# Design review: an antibody Fv against a Hymenobacter carrier domain-containing protein

Target, a carrier domain-containing protein from Hymenobacter: MKTDELQEQVFALVRKQVWHLRQPVLTPATHLTHDLGLDSVERVQLGIRLEYGLRIEIRDTEIGQWDTLADVLACVGRYLPAAAWPATLPLSHRQSA

Starting Fv, with heavy (HC) and light (LC) chains each numbered sequentially: VH: EVQLQESGAELMKPGASVKISCKATGYNFAGGEMEWIKQRPGHSLEWIGEIMLKFGITYYNEKVKGKVTFTADASSNTAYMQLSSLTSEDSAVYYCARDILAFAYWGQGTTLTVSS VL: DIELTQSPATLSVTPGDSVSLSCRASQSVENSLHWYQQKSHESPRLLIKYASQLASGIPSRFSGSGSGTDFTLSINSVETEDFGVYFCQQGAFPPYTFGGGTKLDIK

Predicted complex (target, then binder):
């Protein structure tokens, strides 16, 4: 997946999460809390949305460290080359938390 | 393999309410979303909205605000769409669909007919 | 809401012909443009995702191109099973929207 395609897909998933903001302008510098208003629960919801949308499994500790969309892109980018799982895989690792 | 099975066709009177179900098999229900799409005869497809299944969080197209309510039952892998105050404009095929950005999986459709 | 305009509305062809279907968005949807086929009395079937990626199980005679506002679905050597209605859909900005469709008829 090309870098610009990754950003487009991640940003489409973020826009889905923050639909109430009526098509916000997103950049890598956009802050999850300050600009998008995400609290800690909503950040986990975004993490789950990204896992299922991109078929990756992100560590909980990394989700908690995200400040900007650049952090999200860098994080997601580290997982994509390693593996994807099919849509029929068992429940998310978040179920155990 | 992912499969979505919808409830059967409905014949309703104006002013009534109806609840359409969509049961998912072969995928992790709790982590995903369910999309709902309307198609009137001879018309294109219209996205109605979605429910984030684990959290029950819903998003509705403004065009259907007040008409439609989504719920879900994670224990039975079933999503529901309720339509209220039915009119002839609600006569359509209603699809549930799955996958977050592109709709890769579709139910077979539920035909709703509202006639006086 | 983002409007998707498909053209032509109807296209009549003989099996073996190659065809191109157009989808134009009212504003940029980047690469978040998807194509579906719907046959009579059936659910839509995803053909192309993200403008150019072939969906699982779809024959290689289908292809997609474009980005931003102008998108094309191409069918190389149409087969009899390909007749039906084709829809484009944008997934970039909620509410997600569909084009009006192009009907592919046998001549």
């Amino acid at each position: 997946m090309k870098t610009d395609e990754l950003q487009e897909q991640v940003f489409a998933l973020v826009r889905k999460q923050v639909w109430h903001l009526r098509q916000p302008v997103l950049t890598p510098a956009t802050h999850l809390t300050h600009d998008l208003g995400l609290d800690s629960v909503e950040r986990v919801q975004l993490g789950i949305r990204l896992e299922y949308g991109l078929r990756i499994e992100i560590r909980d500790t990394e989700i908690g460290q995200w400040d900007t969309l650049a952090d999200v892109l860098a994080c997601v980018g580290r997982y994509l080359p390693a593996a994807a799982w099919p849509a029929t895989l068992p429940l998310s690792h978040r179920q155990s938390a | 393999e992912v499969q979505l099975q919808e409830s059967g066709a409905e014949l309703m009177k104006p002013g009534a309410s109806v609840k359409i179900s969509c049961k998912a098999t072969g995928y992790n229900f709790a982590g995903g979303e369910m999309e709902w799409i309307k198609q009137r005869p001879g018309h294109s497809l219209e996205w109605i909205g979605e429910i984030m299944l684990k959290f029950g969080i819903t998003y509705y197209n403004e065009k259907v605000k007040g008409k439609v309510t989504f719920t879900a039952d994670a224990s039975s892998n079933t999503a529901y769409m309720q339509l209220s105050s039915l009119t002839s404009e609600d006569s359509a095929v209603y699809y549930c669909a799955r996958d977050i950005l592109a709709f890769a999986y579709w139910g077979q459709g539920t035909t709703l007919t509202v006639s006086s | 809401d983002i409007e998707l305009t498909q053209s032509p509305a109807t296209l009549s062809v003989t099996p073996g012909d190659s065809v191109s279907l157009s989808c134009r968005a009212s504003q940029s949807v980047e690469n978040s443009l998807h194509w579906y086929q719907q046959k009579s009395h059936e659910s839509p079937r995803l053909l192309i995702k993200y403008a150019s990626q072939l969906a699982s199980g779809i024959p290689s005679r289908f292809s997609g191109s474009g980005s931003g506002t102008d998108f094309t679905l191409s069918i190389n050597s149409v087969e009899t099973e390909d007749f039906g209605v084709y829809f484009c859909q944008q997934g970039a900005f909620p509410p997600y929207t569909f084009g009006g469709g192009t009907k592919l008829d046998i001549k």

All structures and binding outcomes here are computed, and none has been checked by experiment.

## 1. HC p.Gly26Arg + HC p.Ala30Gly + LC p.Gln27Trp + LC p.Tyr50Leu

The starting design is the first reference. In it, HC Gly26 grazes target Thr88, HC Ala30 has no stable partner, LC Gln27 grazes target Gln23, and LC Tyr50 rests against target Gln9.

By the model's reckoning, this variant is a weaker binder than the reference. It cannot be placed reliably on the target, so no contact or single edit can be blamed.

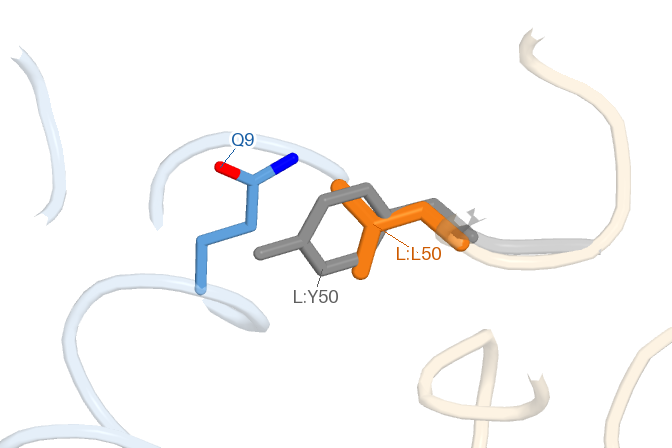
LC p.Tyr50Leu beside target Gln9, overlaid on the earlier pose, with the old side chain gray, the new one orange and the target blue. The close-ups each come from a single predicted structure, whose polar contacts are dashed; the text goes by what most predictions agree on, which may be fewer bonds.

## 2. HC p.Tyr27Phe + LC p.Tyr50Met

HC Tyr27, in CDR-H1, brushes target Ala87 and Thr88, while LC Tyr50, in CDR-L2, meets target Gln9.

Once both edits are made, the binder is expected to grip about as tightly as the reference, which stays. Phe27 still brushes target Thr88 and Met50 still covers Gln9, suggesting that neither tyrosine hydroxyl is essential.

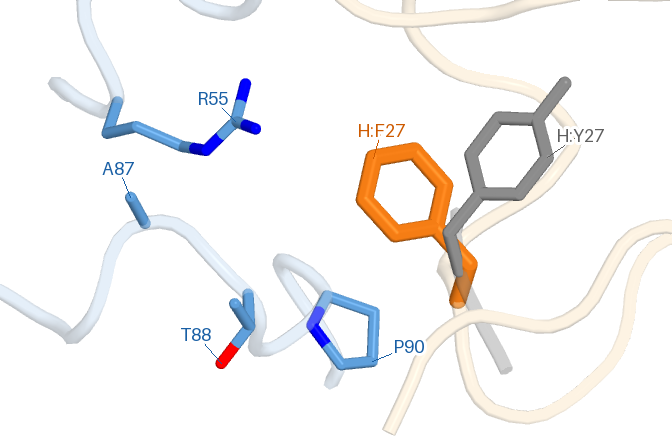
HC p.Tyr27Phe with target Arg55, Ala87, Thr88 and Pro90.

## 3. HC p.Asn28Phe + HC p.Leu101Trp

HC Asn28 lies against target Tyr52 and Pro90. HC Leu101, in CDR-H3, covers target Ala12 and Leu13, a hydrophobic patch on a helix.

These edits compromise predicted affinity and are dropped. Phe28 finds no lasting partner. Trp101 keeps target Leu13, leaves Ala12 and reaches Gln9, Gly53 and Leu54, hydrogen bonding to the Gly53 backbone. HC Met52 also loses target Gln45. The lost packing or the bulky indole could be responsible.

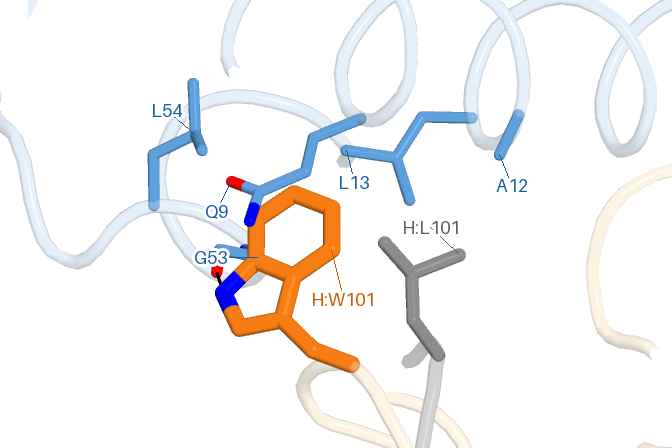
HC p.Leu101Trp with target Gln9, Ala12, Leu13, Gly53 and Leu54.

## 4. HC p.Ile100Pro + HC p.Leu101Thr + LC p.Ser32Asp + LC p.Tyr50Phe

HC Ile100 sits among target Leu13, Lys16, Arg49 and Gly53, beside HC Leu101 on Ala12 and Leu13. LC Ser32 skims target Ala12, and LC Tyr50 meets Gln9.

The modelled outcome for engagement is a loss, so the reference stands. Pro100 keeps a backbone hydrogen bond to target Lys16 but packs only against Gly53, and Thr101 keeps only Leu13. LC Asp32 and Phe50 make marginal contact, and HC Asp99 loses its salt bridge to target Arg55. Several small losses may add up.

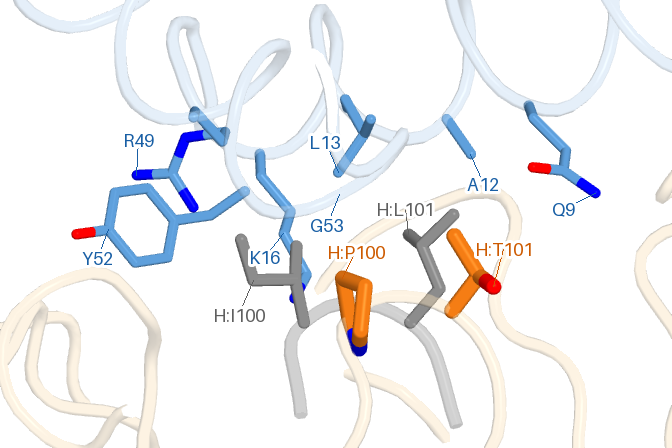
HC p.Ile100Pro + HC p.Leu101Thr with target Ala12, Leu13, Lys16, Arg49 and Gly53.

## 5. LC p.Asn31Thr

LC Asn31, in CDR-L1, lies against target Glu8 and hydrogen bonds to it through both side chain and backbone.

The edit is predicted to improve binding, and this variant becomes the reference. Thr31 keeps the packing and the side-chain bond but not the backbone bond. HC Tyr59 gains a hydrogen bond to target Arg49, while HC Ile100 loses its bond to Lys16. These exchanges do not clearly explain the gain, though a β-branched residue may steady the loop.

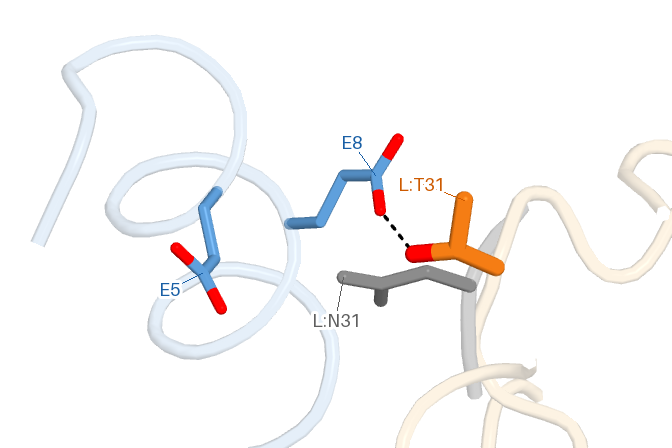
LC p.Asn31Thr with target Glu5 and Glu8.

## 6. HC p.Lys54Pro + HC p.Asp99Ala + HC p.Leu101Phe + LC p.Phe93Tyr

HC Lys54 hydrogen bonds to the backbone of target Arg94, HC Asp99 pairs with Arg55, and HC Leu101 touches Leu13. LC Phe93 rests on target Arg15 and Gln23.

With these edits installed, the variant is an inferior binder in the model and is set aside. Pro54 meets target Ile48, Phe101 shifts to Gln9, Gly53 and Leu54, and Tyr93 keeps both partners. Ala99 has no stable contact. Losing the salt bridge and the packing against target Leu13 are both plausible causes.

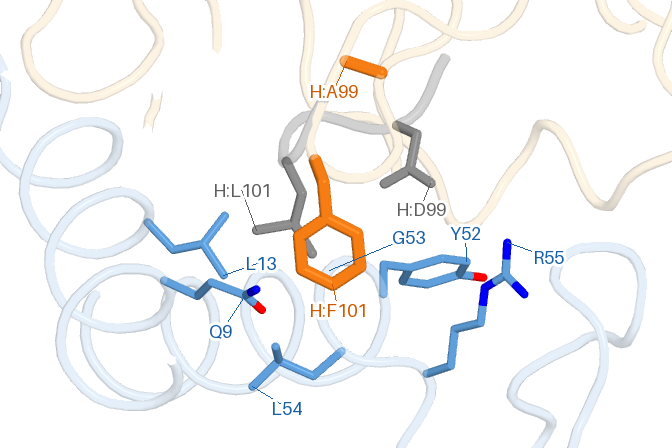
HC p.Leu101Phe + HC p.Asp99Ala with target Gln9, Leu13, Gly53, Leu54 and Arg55.

## 7. HC p.Glu35Gln + HC p.Asp99Asn + HC p.Leu101Val + LC p.Phe93Leu

HC Glu35 and Asp99 form salt bridges with target Lys16 and Arg55, respectively. HC Leu101 touches target Leu13, and LC Phe93 touches Arg15 and Gln23.

The model rates this variant a far weaker binder than the reference, and it is dropped. No trustworthy pose emerges. Neutralizing two acids that face basic residues is a likely cause, although the smaller hydrophobic side chains may contribute.

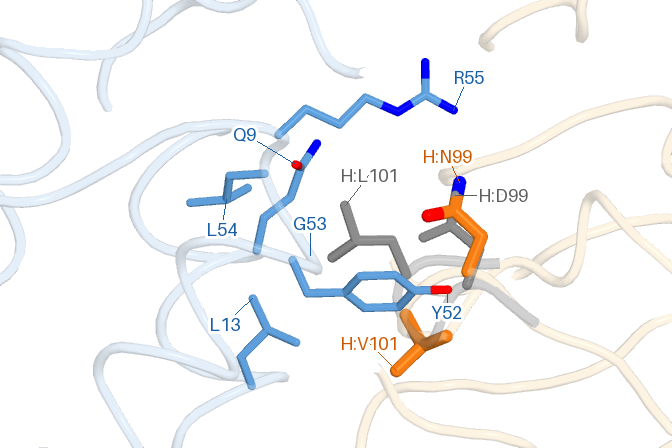
HC p.Leu101Val + HC p.Asp99Asn overlaid on the earlier pose, with target Leu13, Tyr52 and Arg55.

## 8. HC p.Ile100Ser + LC p.Ala92Tyr

HC Ile100 contacts target Leu13, Lys16 and Arg49. LC Ala92, in CDR-L3, only just reaches target Ala12 and Arg15.

Once these edits are made, the binder is predicted to grip more tightly, and both enter the reference. Ser100 trades its packing for a backbone hydrogen bond to target Lys16, and Tyr92 lies against Arg15. HC Tyr105 and LC Gln27 gain hydrogen bonds to target Arg55 and Gln23, respectively. A small polar residue may suit the charged surroundings, and aromatic rings pack well against arginine, but neither edit is tested alone.

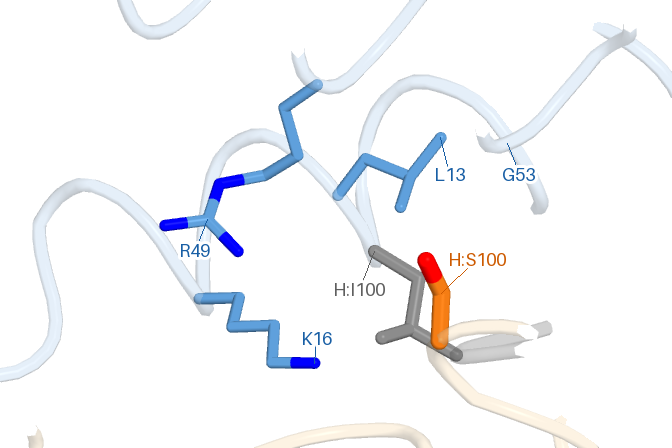
HC p.Ile100Ser with target Leu13, Lys16, Arg49 and Gly53.

## 9. HC p.Glu33Tyr

HC Glu33, in CDR-H1, lies along target Arg49 and forms a salt bridge with it.

Introduced alone, the edit lowers computed affinity and is not kept. Tyr33 still touches target Arg49 but cannot pair with its charge, which suggests that the carboxylate matters more than contact alone.

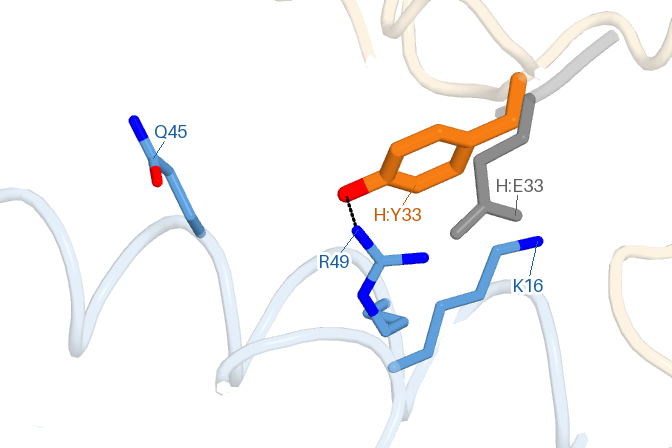
HC p.Glu33Tyr with target Lys16, Gln45 and Arg49.

## 10. HC p.Gly31Asn + HC p.Glu33Tyr

HC Gly31 skims target Ile48 and Tyr52, while HC Glu33 pairs with Arg49.

The predicted result is a loss of engagement, leaving the reference unchanged. Asn31 only grazes target Tyr52. Tyr33 contacts both Arg49 and Tyr52, but the added packing apparently cannot replace the salt bridge.

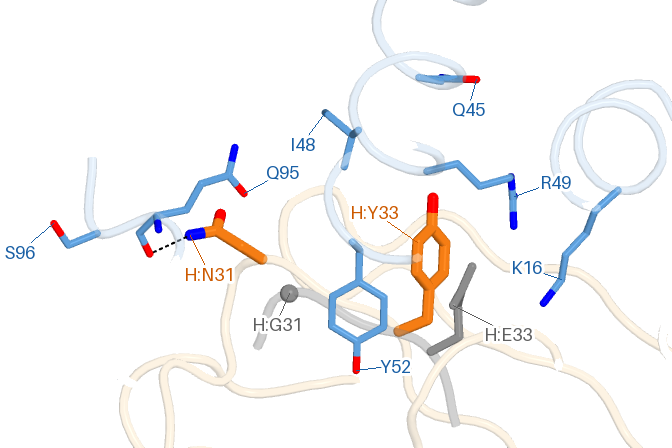
HC p.Glu33Tyr + HC p.Gly31Asn with target Ile48, Arg49 and Tyr52.

## 11. HC p.Gly32Ser

HC Gly32 makes glancing contact with target Tyr52.

According to the model, the edit probably makes no difference to binding, and it is not carried forward. Ser32 sits more fully against target Tyr52. LC Tyr92 gains a hydrogen bond to target Arg15 as HC Tyr105 loses one to Arg55, so the changes may cancel.

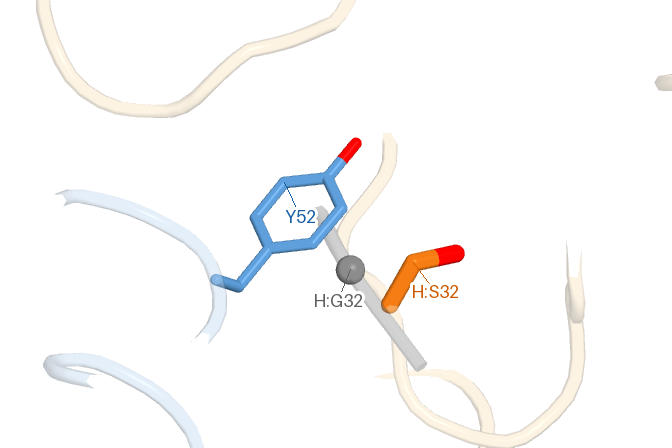
HC p.Gly32Ser with target Tyr52.

## 12. HC p.Gly31Asn + HC p.Ala104Asp + LC p.Ser32Ile + LC p.Ala55Glu

HC Gly31 skims target Ile48 and Tyr52, and LC Ser32 skims Glu8 and Ala12. Neither alanine has a stable target partner.

With all four installed, the variant is modelled as a superior binder and becomes the reference. HC Asp104 adds a salt bridge to target Arg55, and LC Ile32 fits against Glu8, Gln9 and Ala12. HC Asn31 remains marginal, LC Glu55 finds no partner, and HC Glu33 gains packing and a backbone hydrogen bond with target Tyr52. The new charge pair and fuller helix coverage are plausible contributors, though neither is isolated.

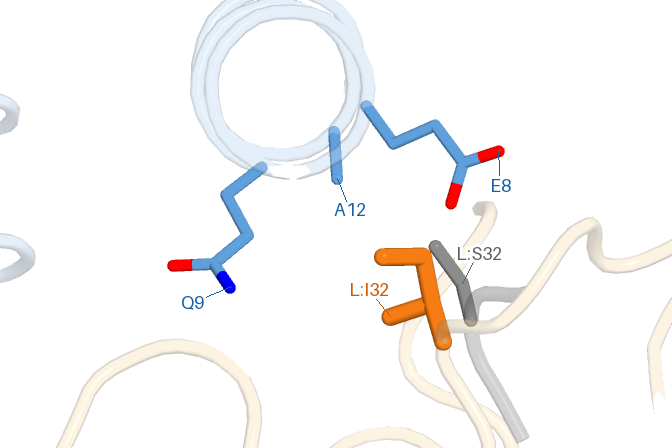
LC p.Ser32Ile with target Glu8, Gln9 and Ala12.

## 13. HC p.Glu33Tyr

HC Glu33 now pairs with both target Lys16 and Arg49 and also holds Tyr52.

By the model's reckoning, this variant binds more weakly than the reference, so glutamate stays. Tyr33 contacts target Arg49 and Tyr52 and hydrogen bonds to the Arg49 backbone. Both salt bridges disappear, and HC Met52 and Tyr59 let go of target Arg49. Lost charge pairing is again the likely reason.

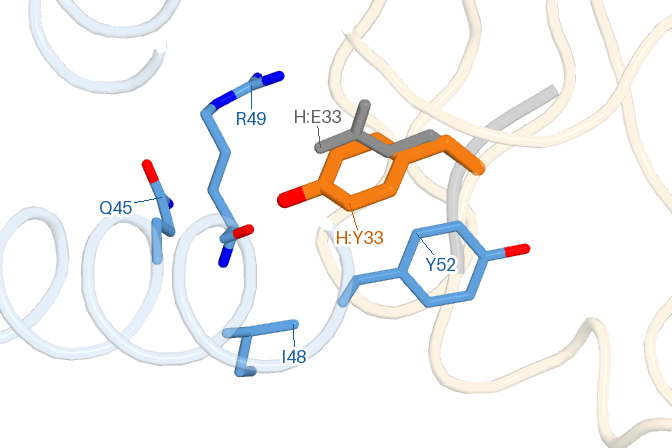
HC p.Glu33Tyr with target Gln45, Ile48, Arg49 and Tyr52, the old binder overlaid on the new pose.

## 14. LC p.Phe93Met

LC Phe93 rests against target Arg15, Trp19 and Gln23.

After this edit, the binder is expected to grip about as tightly as the reference, which is retained. Met93 keeps target Arg15 and Gln23 but not Trp19, suggesting that a flexible hydrophobic side chain can stand in for the ring.

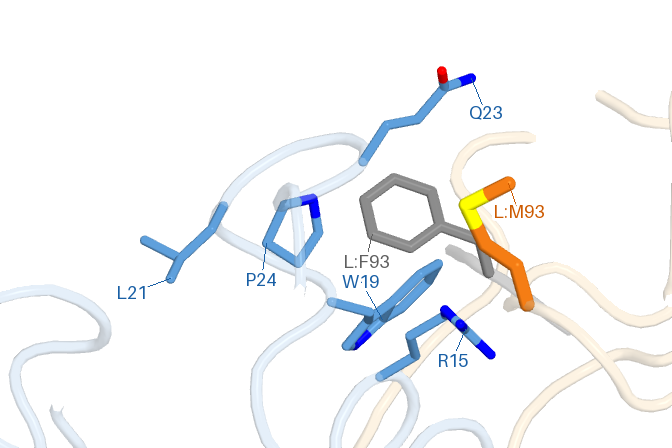
LC p.Phe93Met with target Arg15, Trp19 and Gln23.

## 15. HC p.Gly32Ser + HC p.Glu33Tyr

HC Gly32 grazes target Tyr52, while HC Glu33 engages Lys16, Arg49 and Tyr52.

Together, the edits severely compromise predicted affinity and are dropped. Ser32 meets target Tyr52, and Tyr33 touches Arg49 and hydrogen bonds to the Gln45 backbone. The missing salt bridges probably contribute, but the contacts do not clearly explain why the loss exceeds that with tyrosine alone.

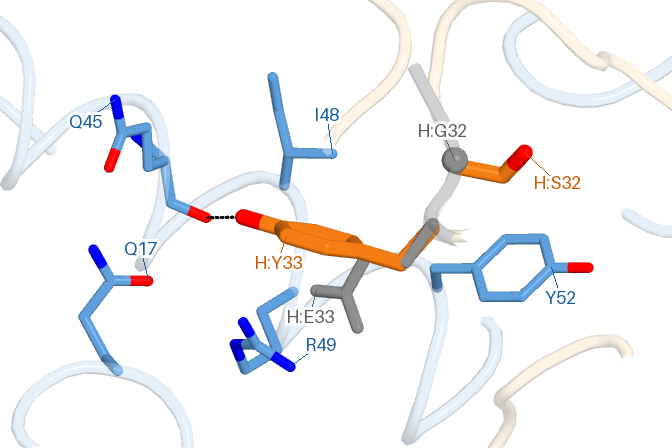
HC p.Glu33Tyr + HC p.Gly32Ser with target Gln45, Arg49 and Tyr52, the old binder overlaid on the new pose.

## The resulting design

Variant 12 is the best overall, with a confidently modelled interface and far better predicted binding than the start. It carries HC p.Gly31Asn + HC p.Ile100Ser + HC p.Ala104Asp + LC p.Asn31Thr + LC p.Ser32Ile + LC p.Ala55Glu + LC p.Ala92Tyr.

Final sequence: VH: EVQLQESGAELMKPGASVKISCKATGYNFANGEMEWIKQRPGHSLEWIGEIMLKFGITYYNEKVKGKVTFTADASSNTAYMQLSSLTSEDSAVYYCARDSLAFDYWGQGTTLTVSS VL: DIELTQSPATLSVTPGDSVSLSCRASQSVETILHWYQQKSHESPRLLIKYASQLESGIPSRFSGSGSGTDFTLSINSVETEDFGVYFCQQGYFPPYTFGGGTKLDIK

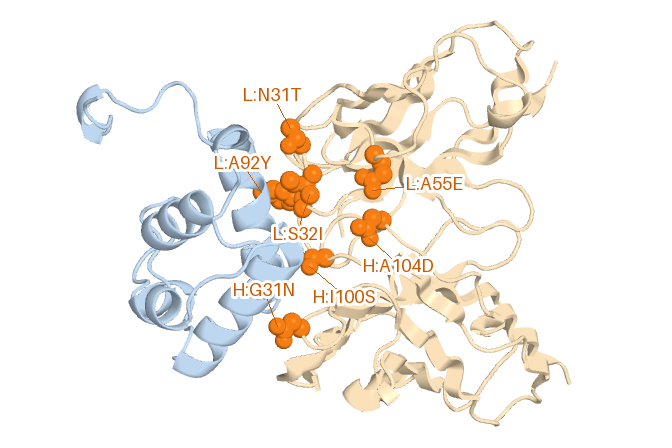
The final complex, with the target pale blue, the binder pale orange and side chains that differ from the start as orange spheres.

## What this target wants from a binder

The predictions favor acids facing the target's basic residues: HC Glu33, Glu35 and Glu50 around target Lys16 and Arg49, and HC Asp99 and Asp104 at target Arg55.

Along the target helix from Glu8 to Lys16, they favor threonine at LC 31. Evidence from combined edits also supports isoleucine at LC 32, tyrosine at LC 92, serine at HC 100 and leucine at HC 101. HC Trp47 and Tyr59 and LC Pro94 and Pro95 surround target Trp19 but remain untested. LC 50 and LC 93 tolerate methionine.

The clearest edit to avoid is HC p.Glu33Tyr, which lowers predicted binding in every background tried. Every variant replacing HC Asp99 or Leu101 also fares worse, though always alongside other edits. Overall, the predictions favor adding contacts from underused positions while keeping the existing salt bridges.